# Shaping a minibinder to a PRC-barrel domain

A lone tryptophan sits on a strand of our target, a PRC-barrel domain-containing protein from an unclassified Candidatus Bathyarchaeota archaeon. Beside it are a leucine-bearing loop and an exposed sheet edge, and a 72-residue minibinder spreads across all three.

Target sequence: MVNVNTLLGKNVVGDDARLIGSVTGVEVELLPSWKITHLHVSLTEETTRELGYKKPFLGSVEVLIPISIVKAVGDLISLDKKTAELKDIVEPTKK

Starting binder: SEENIFADLFGEPVDPNDEEAVKRFFKKVREFSKKNPGFTFRFKLEGKVYEGDEYDELIERLLKILKKLKEN

Backbone model:
């Protein structure tokens, strides 16, 4: 069973078994389906660099990961994409 | 896959046609956000995104839409 208490801070791994980051939030589309559409994920420094983002002086880069590439939710959230494949899939949370 | 995990976000399903259930859901969202200020909820309704202190506006607009959908 999945709820926000189990999502908060949960580690996210790619299909290549590499740590992508950890969950910091959710995006939900209320109508018509009332479902989570994206996870907000704070990236590791390694993933930040690999995806071509600049590391901020303070804090971390956060991205939206579509729920459609989530393979499993357990002790970790597993994606069905390798880290390098994320470049064209995810988007930063800031404009 | 658990694509629609929203129904279990706080351990109970939300009936969008039940106004009190919708209000209870957002009360839980506010309570969780107070306990976990680093965790973000973003809600999208008709292309507009709401977060933080915008929930009163979101709930009002959502309930108006749901009321109109109940009209024959």
């Amino acid at each position: 069973m999945v709820n926000v208490n189990t999502l908060l801070g949960k580690n996210v791994v790619g299909d290549d078994a590499r740590l992508i980051g950890s969950v910091t939030g959710v995006e939900v589309e209320l109508l018509p389906s009332w479902k989570i559409t994206h996870l907000h994920v704070s990236l590791t420094e390694e993933t930040t660099r690999e995806l071509g983002y600049k590391k901020p002086f303070l804090g971390s880069v956060e991205v939206l990961i579509p729920i459609s590439i989530v393979k499993a939710v357990g002790d970790l959230i597993s994606l069905d994409k390798k880290t390098a494949e994320l470049k064209d899939i995810v988007e930063p949370t800031k404009k | 896959s658990e694509e629609n995990i929203f129904a279990d976000l706080f351990g109970e399903p939300v009936d969008p046609n039940d106004e009190e259930a919708v209000k209870r859901f957002f009360k839980k969202v506010r309570e969780f956000s107070k306990k976990n200020p680093g965790f973000t909820f973003r809600f999208k309704l008709e292309g507009k995104v709401y977060e933080g202190d915008e929930y009163d506006e979101l709930i009002e607009r959502l309930l108006k839409i749901l009321k109109k959908l109940k009209e024959n």

All structures and binding outcomes here come from computational prediction, not from measurement.

That tryptophan is the target's Trp34, initially touched by the binder's Phe6, Pro16 and Leu62. Binder residues 40 to 44 form a strand that pairs with the target's backbone at Thr24, Val26, Val28 and Leu30. Each trial mutates the incumbent, meaning the best design so far, and is compared with it.

Trial 1. Predicted binding by the Asp53→Glu variant resembles that of the incumbent. This binder loop position makes no lasting contact with the target in either form, and the charge is unchanged. Elsewhere, the binder's Ile5 slips off target Ile36 at no apparent cost. The starting design stays.

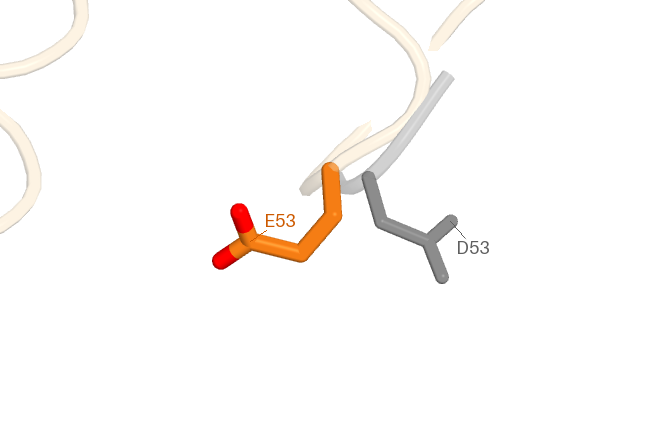
Asp53→Glu, with the old side chain in gray and the new in orange; target residues, blue in these close-ups, are too distant to appear. Throughout, dashed lines are the polar contacts of just the one model drawn; the description keeps to bonds found in a majority of the models.

Trial 2. For binding to the target, Thr40→Asp is predicted to be neutral. Aspartate keeps the strand's backbone hydrogen bonds to target Thr24 and Val26, but loses the contact with His40 and sits near the like-charged Glu62. The preserved backbone pairing may be why this is tolerated. The binder's Phe6 also moves from target Trp34 to Val2, Leu7 and Ile36. The mutation is not kept.

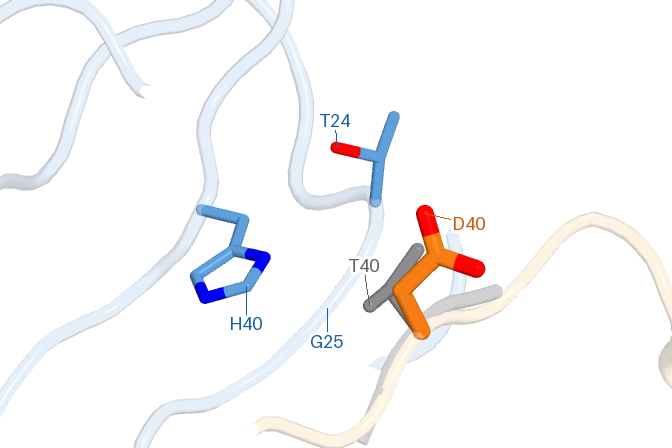
Thr40→Asp with target Thr24, Gly25 and His40.

Trial 3. Think of Val14→Ile as a neutral mutation for predicted binding. It adds one carbon to a binder loop residue, and neither side chain holds a steady contact with the target. The incumbent stands.

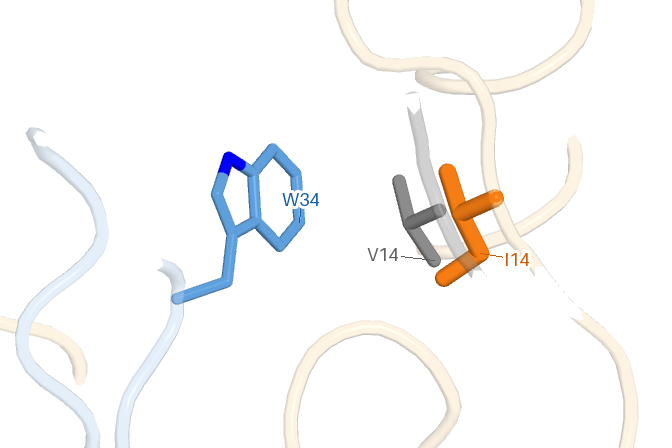
Val14→Ile with target Trp34.

Trial 4. Introducing Phe43→Tyr into the binder lowers its predicted affinity. Both rings lie against target Val28 and Leu30, so the likely trouble is the added hydroxyl, a polar group that is costly to bury among hydrocarbon side chains. The binder's Leu9 also loses its packing against target Val4. Phe43 stays.

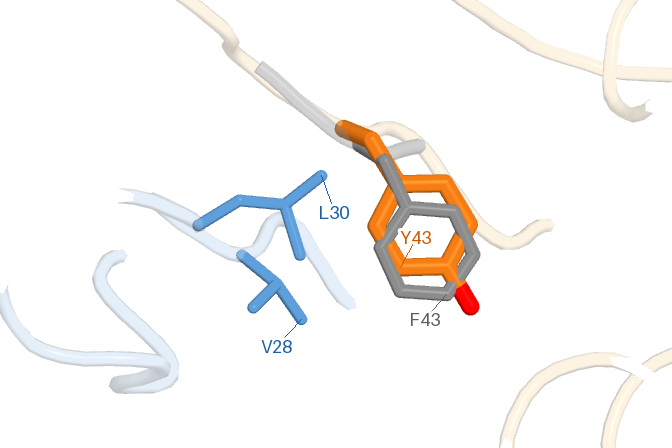
Phe43→Tyr with target Val28 and Leu30.

Trial 5. Phe39→Met + Lys44→Arg + Leu58→Lys is strongly unfavorable for predicted binding. In the loop before the binder's strand, methionine keeps phenylalanine's contacts with target Leu8, Gly25 and Val26 but loses Thr24. Arg44 gains a salt bridge to target Glu27, while Lys58, in the second helix, gives up leucine's contact with target Leu30. The pose shifts too. Lost hydrophobic packing plausibly outweighs the new charge pair, though no single mutation can be blamed, and all are dropped.

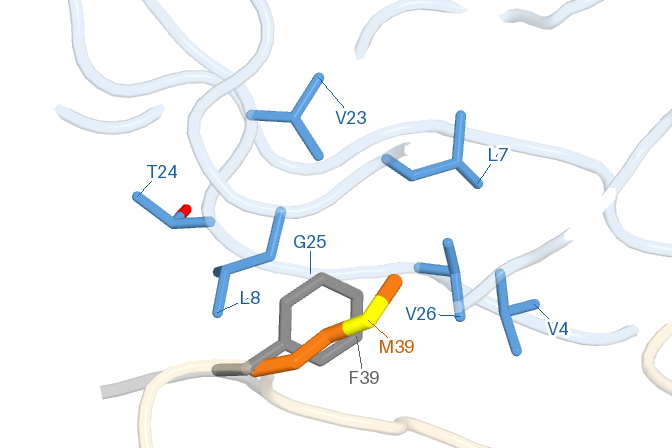
Phe39→Met with target residues including Leu8, Thr24, Gly25 and Val26.

Trial 6. Predicted binding strength for Phe6→Trp + Phe32→Trp + Phe43→Glu is far lower than for the incumbent. Trp6 leaves target Trp34 for a hydrophobic pocket lined by Val2, Leu7, Ile36, Leu39, Ile67, Val70 and Val73. Trp32, in the first helix, keeps target Val4 and trades Leu8 for a hydrogen bond to Asn5. Glu43 loses target Val28 and puts a charge against Leu30. That charge is a reasonable suspect, given the result with tyrosine, but the combination hides each mutation's effect. None is kept.

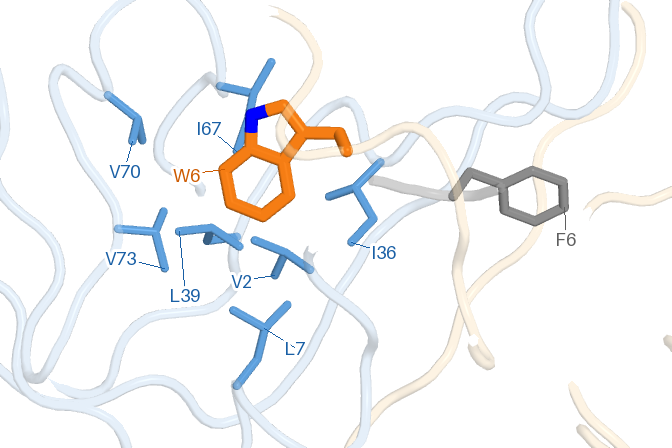
Phe6→Trp, with the old binder laid onto the new pose, among target Val2, Leu7, Ile36, Leu39, Ile67, Val70 and Val73.

Trial 7. Predicted binding by the Phe6→Leu + Phe39→Gly + Arg42→Asn variant trails that of the incumbent. Leu6 only grazes target Trp34, and Gly39 has no side chain to cover target Leu8, Gly25 and Val26. Asn42 preserves the strand pairing but loses arginine's salt bridge to target Glu27 and its contact with His40. All three shrink a contacting side chain, which probably leaves the interface underpacked. The incumbent stays.

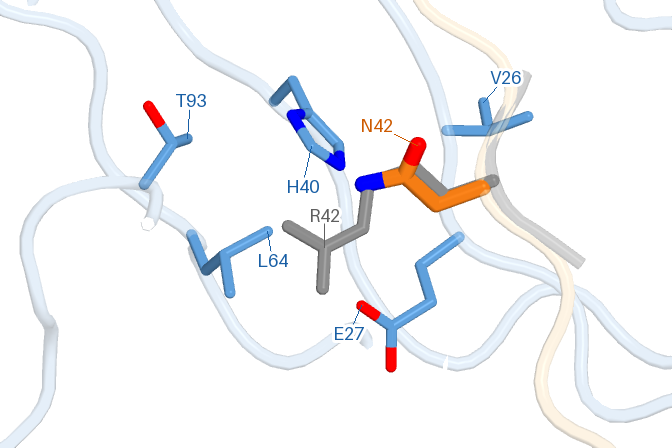
Arg42→Asn with target residues including Val26, Glu27 and His40.

Trial 8. For predicted binding, Glu3→Gln + Leu45→Pro + Ile65→Thr is highly detrimental. Near the binder's N-terminus, Gln3 loses only a faint contact with target Lys35. Pro45 abandons leucine's hold on target Leu30 and Leu31, and Thr65, in the second helix, scarcely reaches the Leu31 that isoleucine covered. Proline also lacks an amide hydrogen and may distort the binder's strand, where Arg42 loses its salt bridge. The set is discarded.

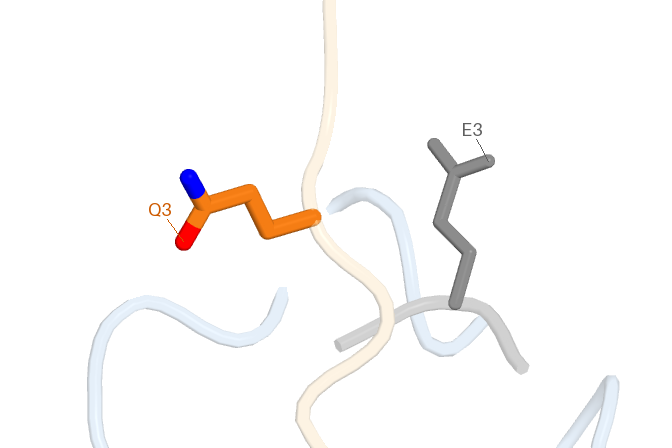
Glu3→Gln, with the old binder laid onto the new pose and no target residue near enough to draw.

Trial 9. Think of Arg42→Val + Leu45→Asp + Leu62→Tyr as a downgrade to predicted binding. Val42 keeps the backbone hydrogen bonds without the salt bridge, and Tyr62 meets target Leu31 and Trp34 just as leucine did. Asp45 loses target Leu31 and merely brushes Leu30. As in the previous trial, uncovering those two leucines is a plausible cause, though not an isolated one. Nothing carries forward.

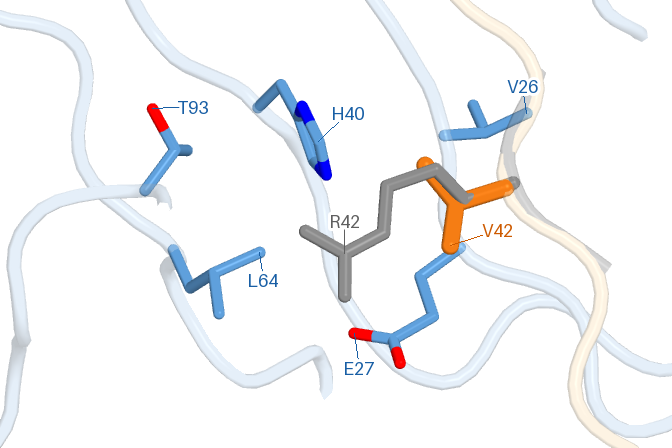
Arg42→Val with target residues including Val26, Glu27 and His40.

Trial 10. Introducing Leu66→Tyr leaves the binder's predicted affinity about where it was. The larger side chain, in the second helix, turns a glancing contact with target Leu31 into real packing. Binder residues 45, 62 and 65 already surround that leucine, so further cover may add little. Leu66 stays.

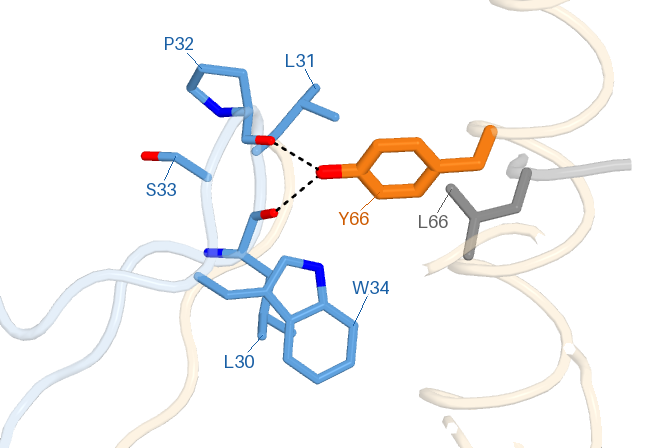
Leu66→Tyr with the target stretch from Leu30 to Trp34.

Trial 11. Asn4→Asp is neutral for predicted binding. In the binder's N-terminal loop, a light touch on target Trp34 gives way to a salt bridge with Lys35. Charge pairs often earn little when water competes for both partners, which may apply here. The mutation is not adopted.

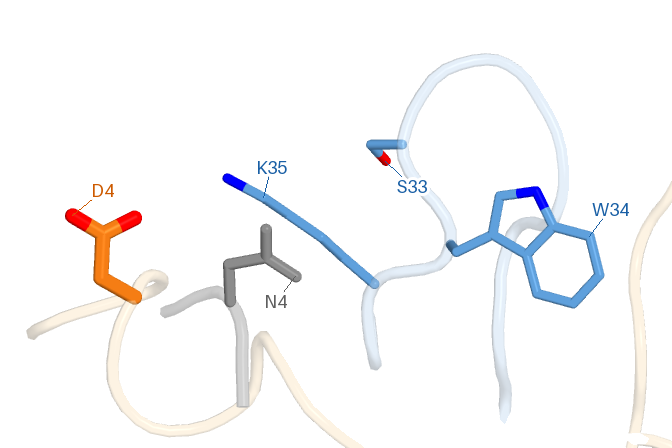
Asn4→Asp with target Ser33, Trp34 and Lys35.

Trial 12. Predicted binding strength for Val14→Ile + Gly38→Ala + Arg42→Leu seems level with the incumbent's. This time Ile14 reaches target Trp34, while the binder's Pro16 lets go of it. Ala38, like glycine, only skims target Thr24. Leu42 retains the backbone bonds and the packing against target Glu27 and His40, which suggests that arginine's salt bridge is dispensable, at least in this combination. The starting design remains the incumbent.

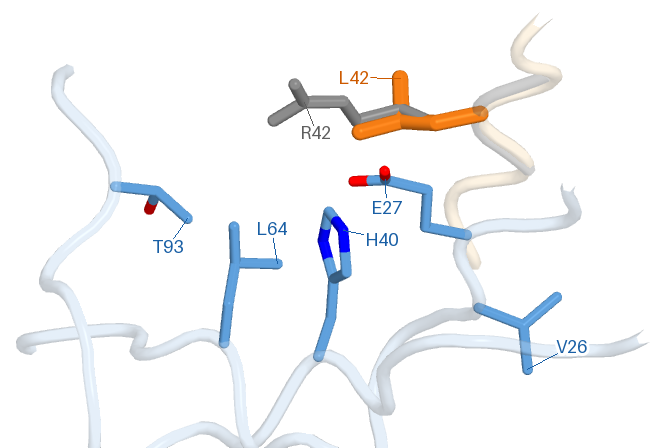
Arg42→Leu with target residues including Val26, Glu27 and His40.

Trial 13. Predicted binding by the Ile5→Trp variant surpasses that of the incumbent. Isoleucine touched only target Ile36, and lost even that in most variants. Tryptophan fills the pocket formed by Val2, Ile36, Leu39, Ile67, Val70 and Val73, and its backbone hydrogen-bonds to Ile36. Nearby, the binder's Ala7 gains packing against target Val28 and backbone hydrogen bonds to Trp34. The large ring appears to anchor a previously loose loop, using much the same pocket that Trp6 found in trial 6. This variant becomes the incumbent.

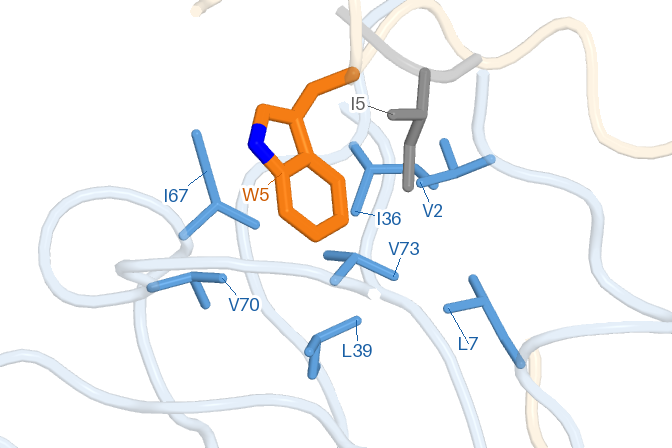
Ile5→Trp among target Val2, Leu7, Ile36, Leu39, Ile67, Val70 and Val73.

Trial 14. For binding to the target, Phe43→His is predicted to be detrimental. Histidine still touches target Val28 and Leu30, but it is smaller and more polar than phenylalanine. The binder's Ala7 also loses a hydrogen bond to target Trp34. Together with the tyrosine and glutamate variants, this points to a site that prefers a nonpolar side chain. Phe43 is retained.

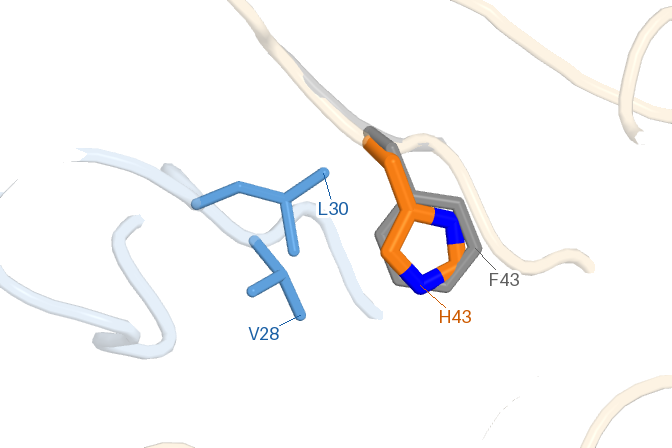
Phe43→His with target Val28 and Leu30.

Trial 15. Think of Ala7→Glu as a step down in predicted binding. Alanine nestles against target Val28, Trp34 and Lys35, with its backbone bonded to Trp34. Glutamate keeps none of this, and the binder's Trp5 loses its backbone bond to target Ile36. A long, charged side chain probably cannot fit where the loop lies so close to the target. Ala7 stays.

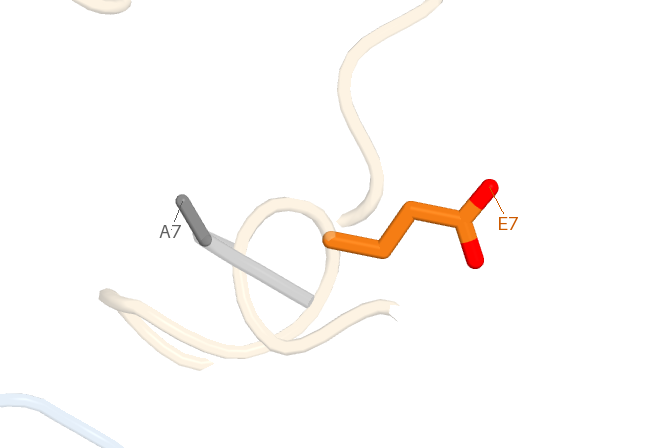
Ala7→Glu, with the old binder laid onto the new pose and no target residue within drawing range.

Trial 16. Introducing Val14→Ile + Phe32→Tyr + Tyr55→Phe raises the binder's predicted affinity. Ile14 rests on target Trp34, as valine does in the incumbent. Tyr32 keeps target Val4 but loses Leu8, and position 55, in the second helix, has no stable target contact either way. The contacts do not explain the gain. Val14→Ile alone was neutral in the starting design, but nothing separates the three mutations here. All enter the new incumbent.

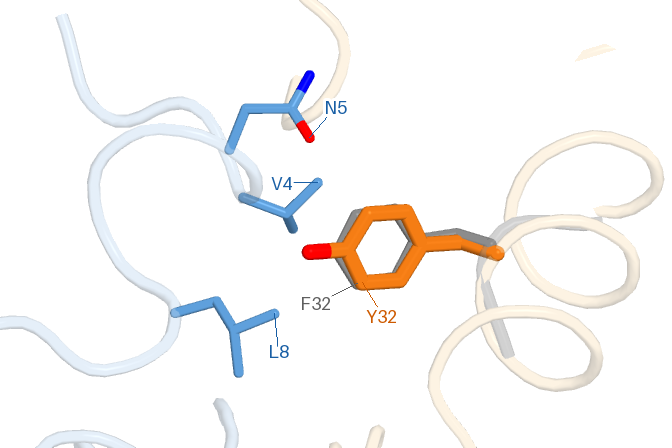
Phe32→Tyr with target Val4, Asn5 and Leu8.

Trial 17. Val49→Ile + Leu66→Val + Leu69→Met is unfavorable for predicted binding. Position 49, on the binder's second strand, only grazes target Glu27 before and after. Helix positions 66 and 69 make no sustained target contact in either design. The interface offers no explanation, although altered packing within the binder is possible. The incumbent stands.

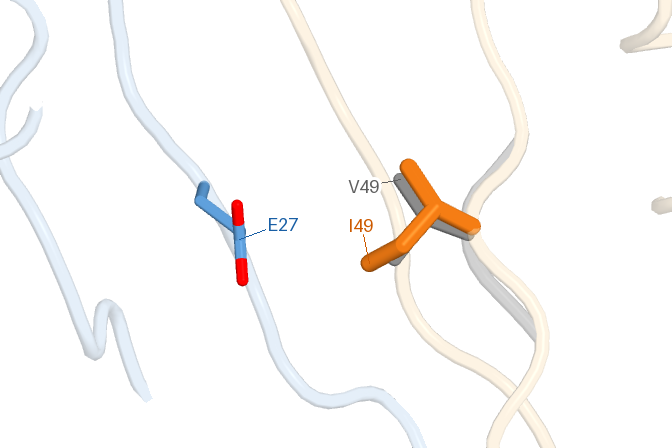
Val49→Ile with target Glu27.

The best design overall comes from trial 16 and carries Ile5→Trp + Val14→Ile + Phe32→Tyr + Tyr55→Phe. It is predicted to bind far better than the starting design, with a confidently modelled interface.

Final binder: SEENWFADLFGEPIDPNDEEAVKRFFKKVREYSKKNPGFTFRFKLEGKVYEGDEFDELIERLLKILKKLKEN

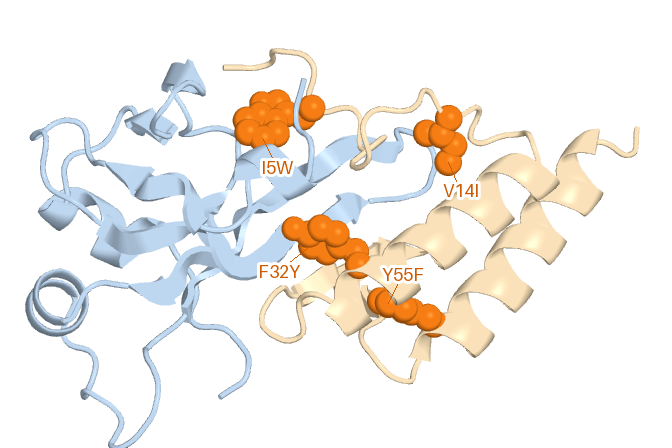
The final complex, with the target in pale blue, the binder in pale orange and the side chains that differ from the start as orange spheres.

So what does this target want? The predictions favor a large aromatic anchor, tryptophan at binder position 5, in the pocket around target Ile36. A small alanine at binder position 7 appears to let that loop lie close enough to hydrogen-bond with target Trp34, which also receives hydrophobic cover from binder residues 6, 14, 16, 22, 25 and 62.

Along the sheet edge, they favor intact backbone pairing through binder residues 40, 42 and 44. Side chains at 40 and 42 have some latitude, whereas 43 does best as phenylalanine against target Val28 and Leu30. The combined trials also suggest keeping binder Phe39 over target Leu8 and Val26, and hydrophobic residues at 45, 58 and 65 around target Leu30 and Leu31.

The changes to avoid are polar groups at binder position 43, a bulky charged residue at 7, and probably proline in the pairing strand or charges in place of its neighboring leucines. Added salt bridges bring no evident benefit in these predictions, which favor a filled hydrophobic pocket and well-seated backbone hydrogen bonds.